# Antibody swaps against an Asgard MoaD/ThiS family protein

The target is a MoaD/ThiS family protein from the Asgard group: MKIRIIGFVKKYFGFEEKEVHFEGKKRLDEILDFTDVPVNLMAVIVNEKAAKIDQEVENTDKVIITQIVAGGC

The starting antibody Fv, numbered sequentially along each chain: VH: QVQLQQWGAGLLKPSETLSLTCAVYGGSFSRHYWSWIRQPPGKGLEWIGEILRGGIYNYNPSLKSRVTMSVDTSKNQFSLKVSSVTAADTAVYFCARHHKNAQEIEVWGKGTTVTVSS VL: QSVLTQPPSASGTPGQRVSISCSGSSSNDKIDDVWWYQQLPGTAPKLLIFDNDERPSGVPDRFSGSKSGTSASLAISGLRSEDEADYYCAAEVSPDTPGVFGTGTKVTVL

Co-folded model of the target and the binder:
């Protein structure tokens, strides 16, 4: 599974890109620690679809975690 | 403060399996990445593998075929096995804790000297 | 395979400045998020610099890191006898593997 983190949220994970390998299905929040992350200020995207932090993922999935720009616009 | 204690057999014959254990005291086990690193005598440091969350392991590709890592969450321990050892596996082996999800290693064990007889 | 190259040794007299380079292979232009470790004789390594130029609490400010292009550097200003140690850079060179350590530099205080 390929993981990419974009924007200010990368400081909560300590990497920009990581590839992990596992068998079967796991929840994303079992793989990554979201405990101290401002989840309301980020978007989770799995295979180009919006997802929650508890999304079930597989080894072939592509995960992007990006900041939500909370503008005054 | 986190402390790491490590142990295992220090003298092996060729073809045996190296087995080391690291116990974690004074900190969260499930929120960090963990690693094994080795240092042959008079040589540099080499990452062997890392333990991610959720029972996920990444291994150094040059060692992957011979390396198995495991976790015992009930004891806050993680282990390293290296099969089919040779004299080239003679080294000091360190267990280590990463800074949360980061790649930098924050805490090192004291090391275990492993010698493989020729 | 990617290798982080350091000079095998560096030396100075007390009070001088010593610099240690860390460079990747010719095909690897990204050396981002470099770490530095100090290993005193007979001990486990200790984190000295992270994120290229950040110091953990308790590391003296005479240790500094920098990055330029495809290389990184550790500088020790005001060299002291207790700085005699091996120094290793480290960086991630592939997202699917553990990081890679540099070849190591032995610093000698004359």
């Amino acid at each position: 599974m390929k993981i990419r983190i974009i924007g200010f949220v990368k400081k909560y994970f300590g990497f920009e890109e990581k590839e992990v390998h596992f068998e079967g299905k796991k929840r994303l929040d079992e793989i990554l620690d979201f405990t101290d992350v401002p989840v309301n200020l980020m978007a989770v995207i799995v295979n180009e679809k919006a997802a929650k932090i508890d999304q079930e993922v597989e080894n072939t999935d592509k995960v992007i975690i990006t900041q939500i720009v909370a503008g005054g616009c | 403060q986190v402390q790491l204690q490590q142990w295992g057999a220090g003298l092996l014959k060729p073809s045996e399996t190296l087995s080391l254990t690291c116990a974690v005291y004074g900190g969260s086990f499930s929120r960090h990445y963990w690693s094994w690193i080795r240092q042959p005598p008079g040589k540099g440091l080499e990452w062997i593998g890392e333990i991610l969350r959720g029972g996920i392991y990444n291994y150094n590709p040059s060692l992957k075929s011979r390396v198995t890592m495991s976790v015992d969450t009930s004891k806050n321990q993680f282990s390293l096995k290296v099969s089919s050892v040779t004299a080239a596996d003679t080294a000091v082996y360190f267990c280590a804790r990463h800074h949360k999800n980061a790649q930098e290693i924050e805490v090192w064990g004291k090391g275990t000297t492993v010698t493989v007889s020729s | 395979q990617s290798v982080l190259t350091q000079p095998p040794s560096a030396s100075g007299t007390p009070g001088q400045r010593v610099s240690i380079s860390c460079s990747g292979s010719s095909s690897n232009d990204k050396i981002d998020d470099v770490w530095w470790y100090q290993q005193l004789p007979g001990t486990a390594p200790k984190l000295l610099i992270f994120d290229n130029d950040e110091r953990p609490s308790g590391v003296p400010d005479r240790f500094s890191g920098s990055k330029s292009g495809t290389s990184a550097s550790l500088a020790i200003s005001g060299l002291r006898s207790e700085d005699e140690a091996d120094y290793y850079c480290a960086a991630e060179v592939s997202p699917d593997t553990p990081g890679v350590f540099g070849t190591g530099t032995k610093v000698t205080v004359l």

Every structure here, and every gain, loss or lack of change in binding, is a computed estimate rather than a measurement.

## Heavy CDR1 and light CDR3

Problem: Is heavy Arg31Glu predicted to favour binding or disfavour it?

Solution: It disfavours predicted binding, so the starting design remains the current lead. Heavy Arg31 only grazes target Asp33 and Thr35, and with glutamate the antibody cannot be placed reliably. A negative charge is probably unwelcome near target Asp33 and Asp36.

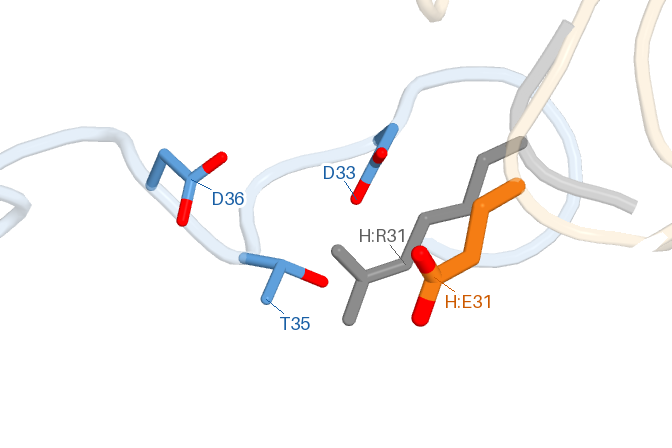
Heavy Arg31Glu, with the old side chain in gray, the new one in orange, and target Asp33, Thr35 and Asp36 in blue. The close-ups each come from a single predicted structure, whose polar contacts are dashed; only those that persist from model to model count as bonds in the text.

Problem: Is it true that light Asp96Arg would leave modelled binding unaffected?

Solution: No, binding is expected to drop. Light Asp96 has no lasting contact with the target, and the mutant's placement is uncertain, so the contacts do not explain the loss.

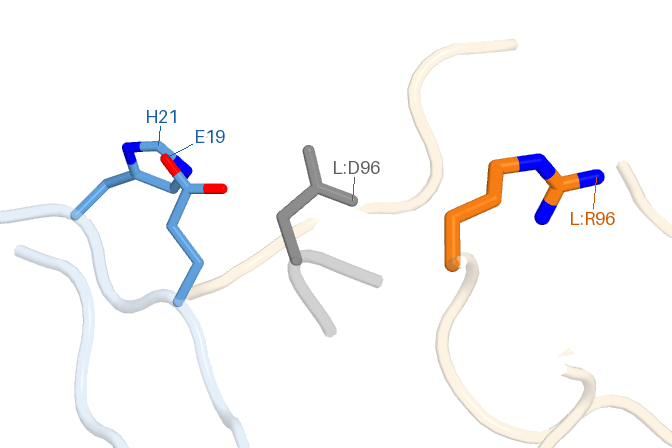
Light Asp96Arg overlaid on the earlier pose, near target Glu19 and His21.

Problem: Which predicted bin fits light Pro95Ser: stronger binder, weaker binder, or no change?

Solution: Stronger predicted binder, and it becomes the current lead. Proline rests against target Glu17. Serine keeps that contact and adds a hydrogen bond to the same residue, while heavy Lys100 gains one to the backbone of target Lys11. Unlike proline, serine can donate hydrogen bonds, which may help beside a glutamate in this pose.

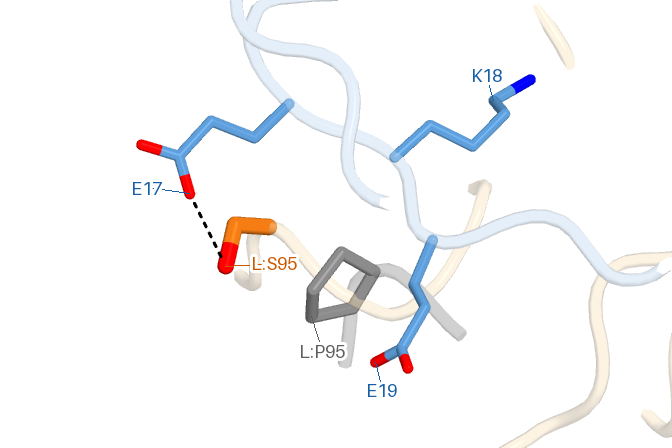
Light Pro95Ser beside target Glu17, Lys18 and Glu19.

Problem: Does light Ser94Asn help or hinder computed binding?

Solution: It hinders computed binding greatly. Light Ser94 has no regular partner on the target, and the mutant yields no dependable pose. The larger side chain might disturb the loop, but no contact shows this.

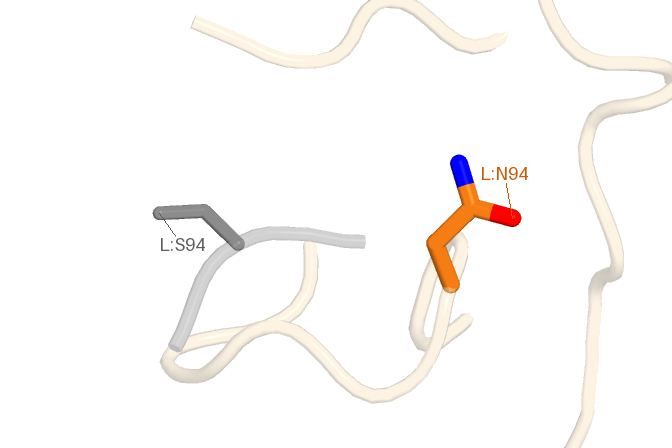
Light Ser94Asn overlaid on the earlier pose, with no target residue close enough to draw.

## The CDR1 and CDR3 loops of both chains

Problem: Would light Asp33Asn + light Thr97Gly leave predicted binding as it is?

Solution: No, predicted binding falls. Light position 33, previously unengaged, now hydrogen-bonds to the backbone of target Gly14, while light position 97 has no stable contact before or after. The antibody shifts, gaining contacts with target Ile31, Leu32 and Thr35. However, heavy Arg53 loses its salt bridge to target Asp33, heavy Ile56 leaves target Val20, and heavy Tyr57 loses its backbone bond with target His21. These losses may outweigh the gains.

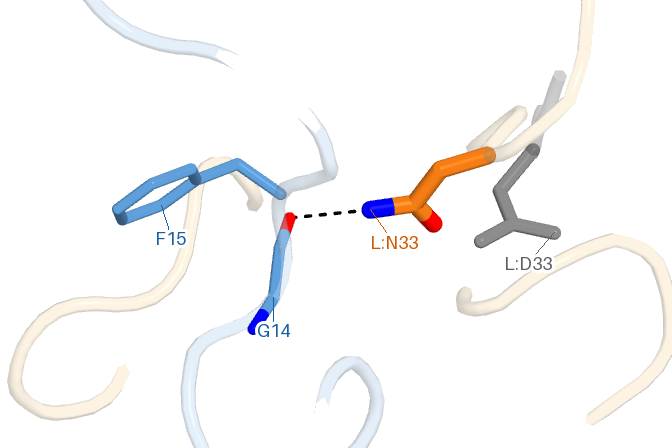
Light Asp33Asn near target Gly14 and Phe15, with the old binder overlaid on the new pose.

Problem: Does heavy Asn101Lys sort as a stronger, weaker or unchanged binder in the predictions?

Solution: A weaker predicted binder. Asparagine sits against target Gly14, whereas the lysine mutant has no well-defined placement. A long, charged side chain may fit poorly so near the target's backbone.

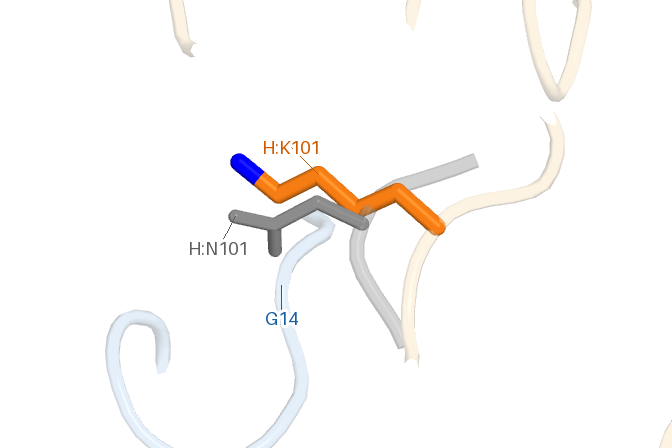
Heavy Asn101Lys beside target Gly14.

Problem: Does light Asp33Asn alone favour or disfavour modelled binding?

Solution: It disfavours modelled binding. Aspartate has no persistent contact, and asparagine merely brushes target Gly14 and Phe15. The pose again moves, adding contacts with target Glu30, Leu32 and Thr35. Heavy Tyr57 loses its backbone bond with target His21, and heavy Lys100 lets go of target Lys11 and Phe13. This swap is thus unfavourable even without light Thr97Gly.

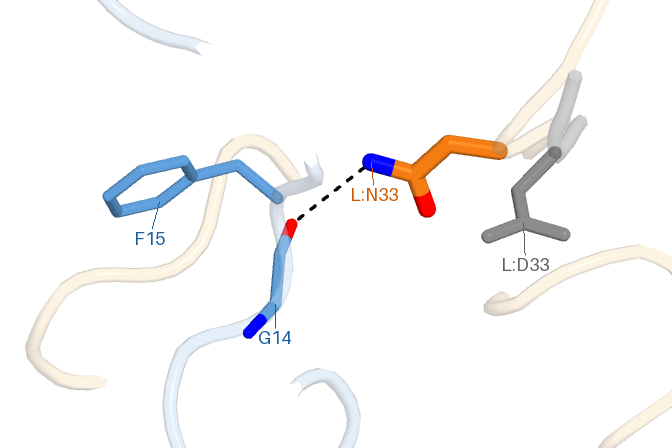
Light Asp33Asn beside target Gly14 and Phe15, with the old binder overlaid on the new pose.

Problem: Is it true that heavy Lys100Thr makes no difference to computed binding?

Solution: No, computed binding drops. Lysine hydrogen-bonds to the backbones of target Lys11 and Tyr12 and lies against target Tyr12 and Phe13. The mutant cannot be positioned with confidence, and threonine is probably too short to make the same contacts.

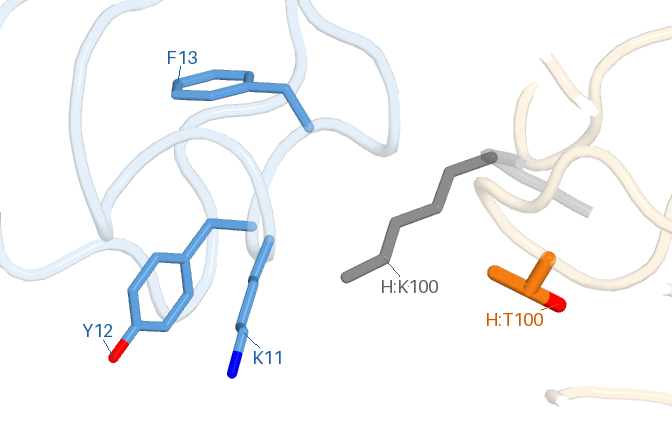
Heavy Lys100Thr overlaid on the earlier pose, near target Lys11, Tyr12 and Phe13.

Problem: Where do the predictions put light Lys30Gly: stronger binder, weaker binder, or no change?

Solution: Weaker predicted binder. The lysine holds no consistent contact and the mutant's pose is unresolved, so any reason is tentative. Glycine removes a positive charge near target Glu16 and may also loosen the loop.

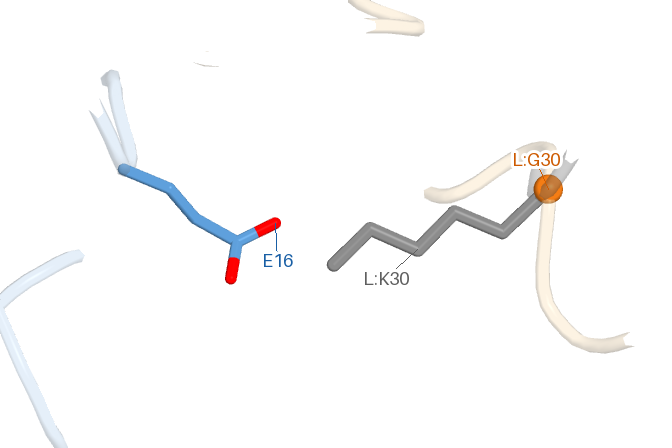
Light Lys30Gly overlaid on the earlier pose, near target Glu16.

Problem: Is heavy Tyr33Phe + light Ser95Asn expected to favour binding or disfavour it?

Solution: The pair is expected to disfavour it. Heavy Tyr33 grazes target Asp33, while phenylalanine, lacking the hydroxyl, grazes target Lys18 and Ile31. Light Asn95 keeps serine's contacts with target Glu17, adds packing against target Lys18 and Glu19, and bonds backbone to backbone with the latter. The pose shifts, gaining contacts with target Glu30, Leu32 and Thr35 but losing the salt bridge to target Asp33 and backbone bonds to target His21 and Lys11. Richer local contacts can come with losses elsewhere.

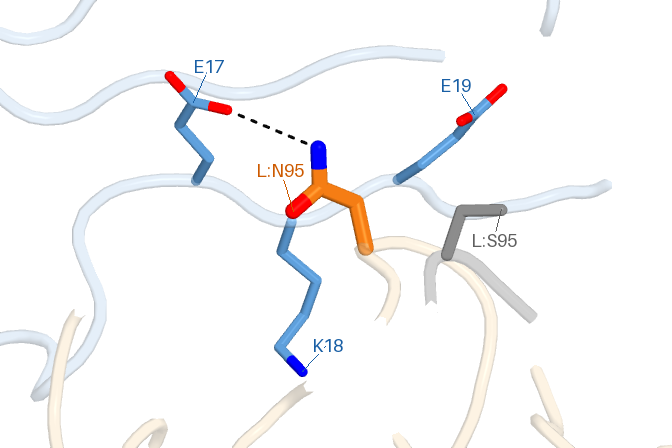
Light Ser95Asn near target Glu17, Lys18 and Glu19, with the old binder overlaid on the new pose.

Problem: Would light Ser95Thr leave modelled binding unaffected?

Solution: No, modelled binding declines. Serine both touches and hydrogen-bonds to target Glu17. Threonine retains a hydroxyl, yet gives no trustworthy pose. Its extra methyl group may crowd the site or alter the loop's shape.

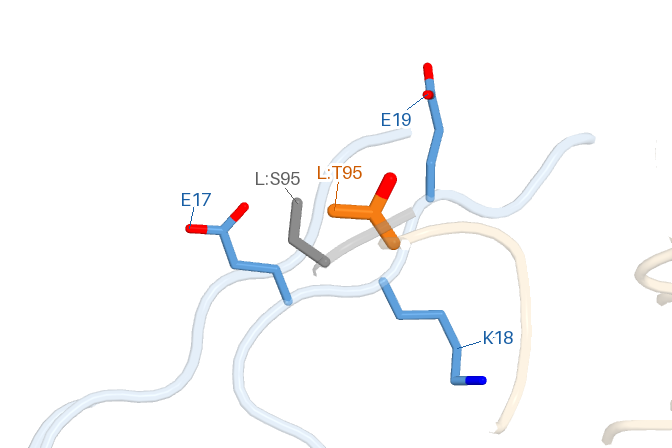
Light Ser95Thr beside target Glu17, Lys18 and Glu19.

Problem: Is light Ser95Asn alone predicted to be a stronger binder, a weaker one, or no different?

Solution: A weaker one, by prediction. Without the accompanying heavy swap, no reliable pose emerges to show whether the bond to target Glu17 survives. Both threonine and asparagine fall short of serine, suggesting that compactness matters here and polarity is not enough.

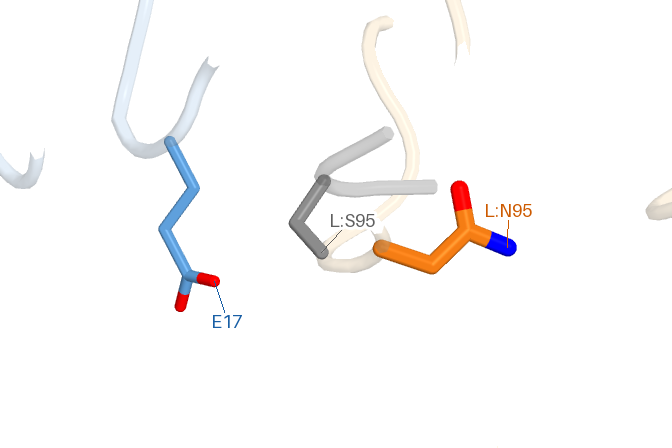
Light Ser95Asn beside target Glu17.

Problem: Does heavy Lys100Glu work for or against computed binding?

Solution: Against computed binding. The mutant's placement is uncertain, and glutamate's side chain cannot donate lysine's hydrogen bonds to the backbones of target Lys11 and Tyr12. Together with the threonine mutant, this suggests a preference for reach and positive charge.

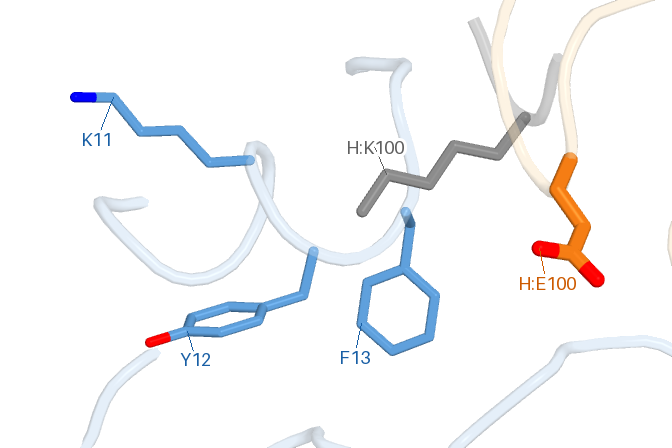
Heavy Lys100Glu overlaid on the earlier pose, near target Lys11, Tyr12 and Phe13.

## Heavy CDR2 and its neighbouring loops

Problem: Is it true that heavy Gly54Ser would leave predicted binding unaffected?

Solution: No, predicted binding rises sharply, and this mutant, which also carries light Ser95, becomes the current lead. Glycine and serine both hydrogen-bond through their backbone to target Lys26, but the antibody repositions. Heavy Arg31 now presses on target Asp33, heavy Tyr33 bonds to the backbone of target Ile31, and heavy Leu52 packs against that isoleucine. Heavy Arg53 gives up its salt bridge to target Asp33, and heavy Lys100 its contacts with target Lys11 and Phe13. Since serine adds no contact itself, it may act by restricting a flexible loop.

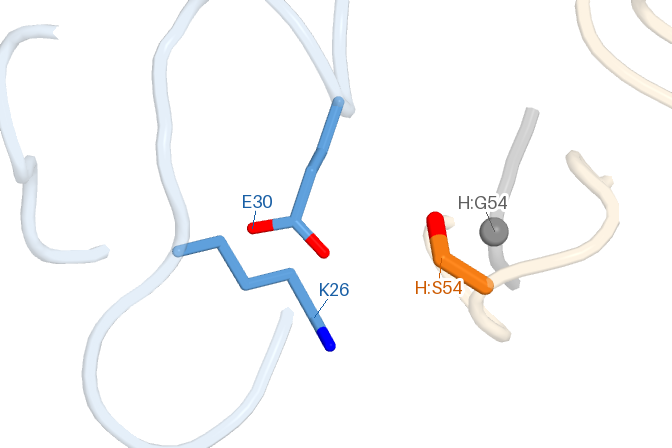
Heavy Gly54Ser beside target Lys26 and Glu30.

Problem: Which predicted bin takes heavy Leu52Asn + light Ser95Pro: stronger binder, weaker binder, or no change?

Solution: Stronger predicted binder, and both swaps enter the current lead. Heavy Asn52 trades leucine's packing on target Ile31 for a hydrogen bond to the backbone of target Glu30, a role that suits an amide. Light Ser95 by now scarcely reaches target Glu17, whereas the restored proline rests against it and forms a backbone bond with target Glu19. Heavy Asn101 loses a hydrogen bond to target Lys18. Proline may suit the shifted pose better than the original one, but neither swap can be credited alone.

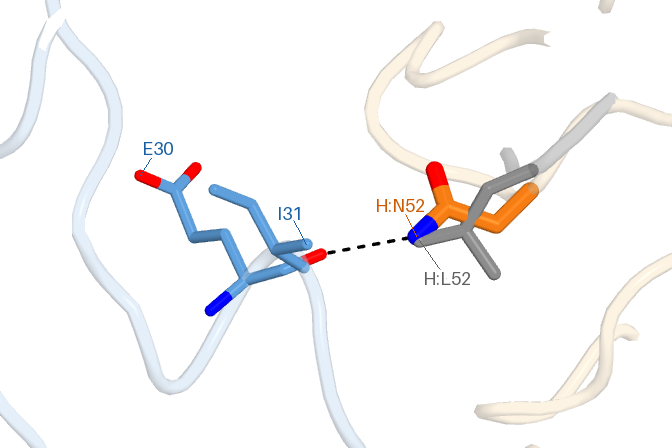
Heavy Leu52Asn beside target Glu30 and Ile31.

Problem: Does heavy Arg31His + heavy Tyr33Gln favour or disfavour modelled binding?

Solution: It strongly disfavours modelled binding. Histidine still touches target Asp33, but a hydrogen bond replaces arginine's salt bridge. Glutamine only skims target Lys18, where tyrosine packs, and lacks tyrosine's bond to the backbone of target Ile31. Heavy Asn101 gains a bond to the backbone of target Tyr12 but leaves target Phe15. Heavy Asn58 stops packing on target Glu19, and heavy Lys100 loses a salt bridge to target Asp36. Both charge and aromatic bulk may matter, though their shares cannot be separated.

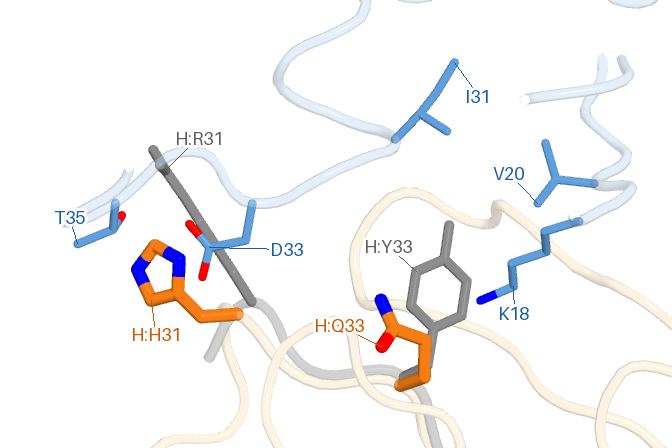
Heavy Arg31His + heavy Tyr33Gln among target Lys18, Val20, Ile31, Asp33 and Thr35.

Problem: Would heavy Asn52Met leave computed binding unchanged?

Solution: No, computed binding drops. Methionine's side chain cannot donate asparagine's hydrogen bond to the backbone of target Glu30, and it makes only glancing contact with target Glu30 and Ile31. Heavy Tyr33 gains packing on target Val20, while heavy Asn101 loses it on target Phe13. The missing hydrogen bond plausibly contributes to the decline.

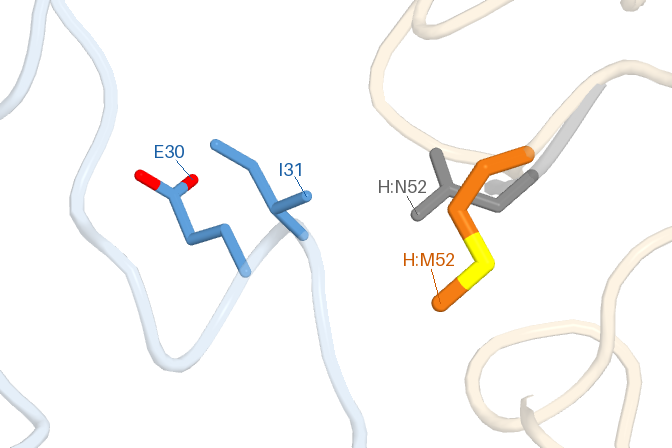
Heavy Asn52Met beside target Glu30 and Ile31.

## The whole interface

The best design carries heavy Leu52Asn + heavy Gly54Ser, with light position 95 back at proline, and is predicted to bind far better than the start: VH: QVQLQQWGAGLLKPSETLSLTCAVYGGSFSRHYWSWIRQPPGKGLEWIGEINRSGIYNYNPSLKSRVTMSVDTSKNQFSLKVSSVTAADTAVYFCARHHKNAQEIEVWGKGTTVTVSS VL: QSVLTQPPSASGTPGQRVSISCSGSSSNDKIDDVWWYQQLPGTAPKLLIFDNDERPSGVPDRFSGSKSGTSASLAISGLRSEDEADYYCAAEVSPDTPGVFGTGTKVTVL

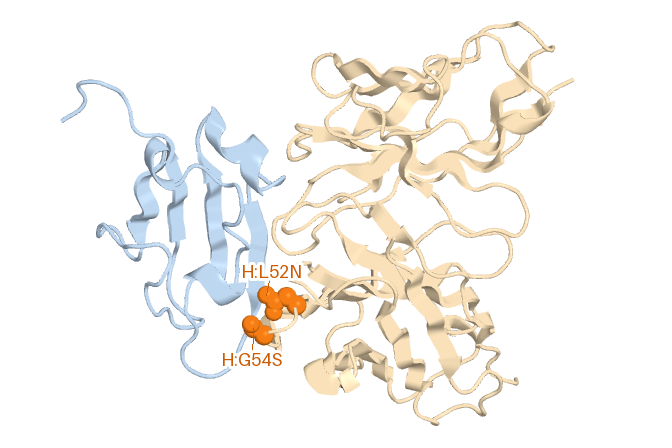
The final complex, with the target pale blue, the binder pale orange, and the side chains that differ from the start as orange spheres.

The predictions favour an antibody that bonds to this target's exposed backbone and complements its charges. In heavy CDR2, they prefer serine to glycine at 54 and asparagine to methionine at 52. Heavy Glu50 pairs with target Lys18, heavy Ile56 covers target Val20, Phe22 and Ile31, and heavy Tyr57 and Asn58 bond to the backbone of target His21 and Glu19, although no swap tests these positions.

Positive side chains are favoured at heavy 31, heavy 100 and light 30, which end up facing target Asp33, Asp36 and Glu16 respectively. Heavy 101 suits a small amide beside target Phe13 and Phe15. Tyrosine appears to suit heavy 33, on the evidence of paired swaps only, and light 95 favours a compact serine or proline, apparently depending on the pose.

The predictions argue against removing those positive charges, adding new ones at heavy 101 or light 96, neutralising light Asp33, or placing asparagine at light 94 or 95.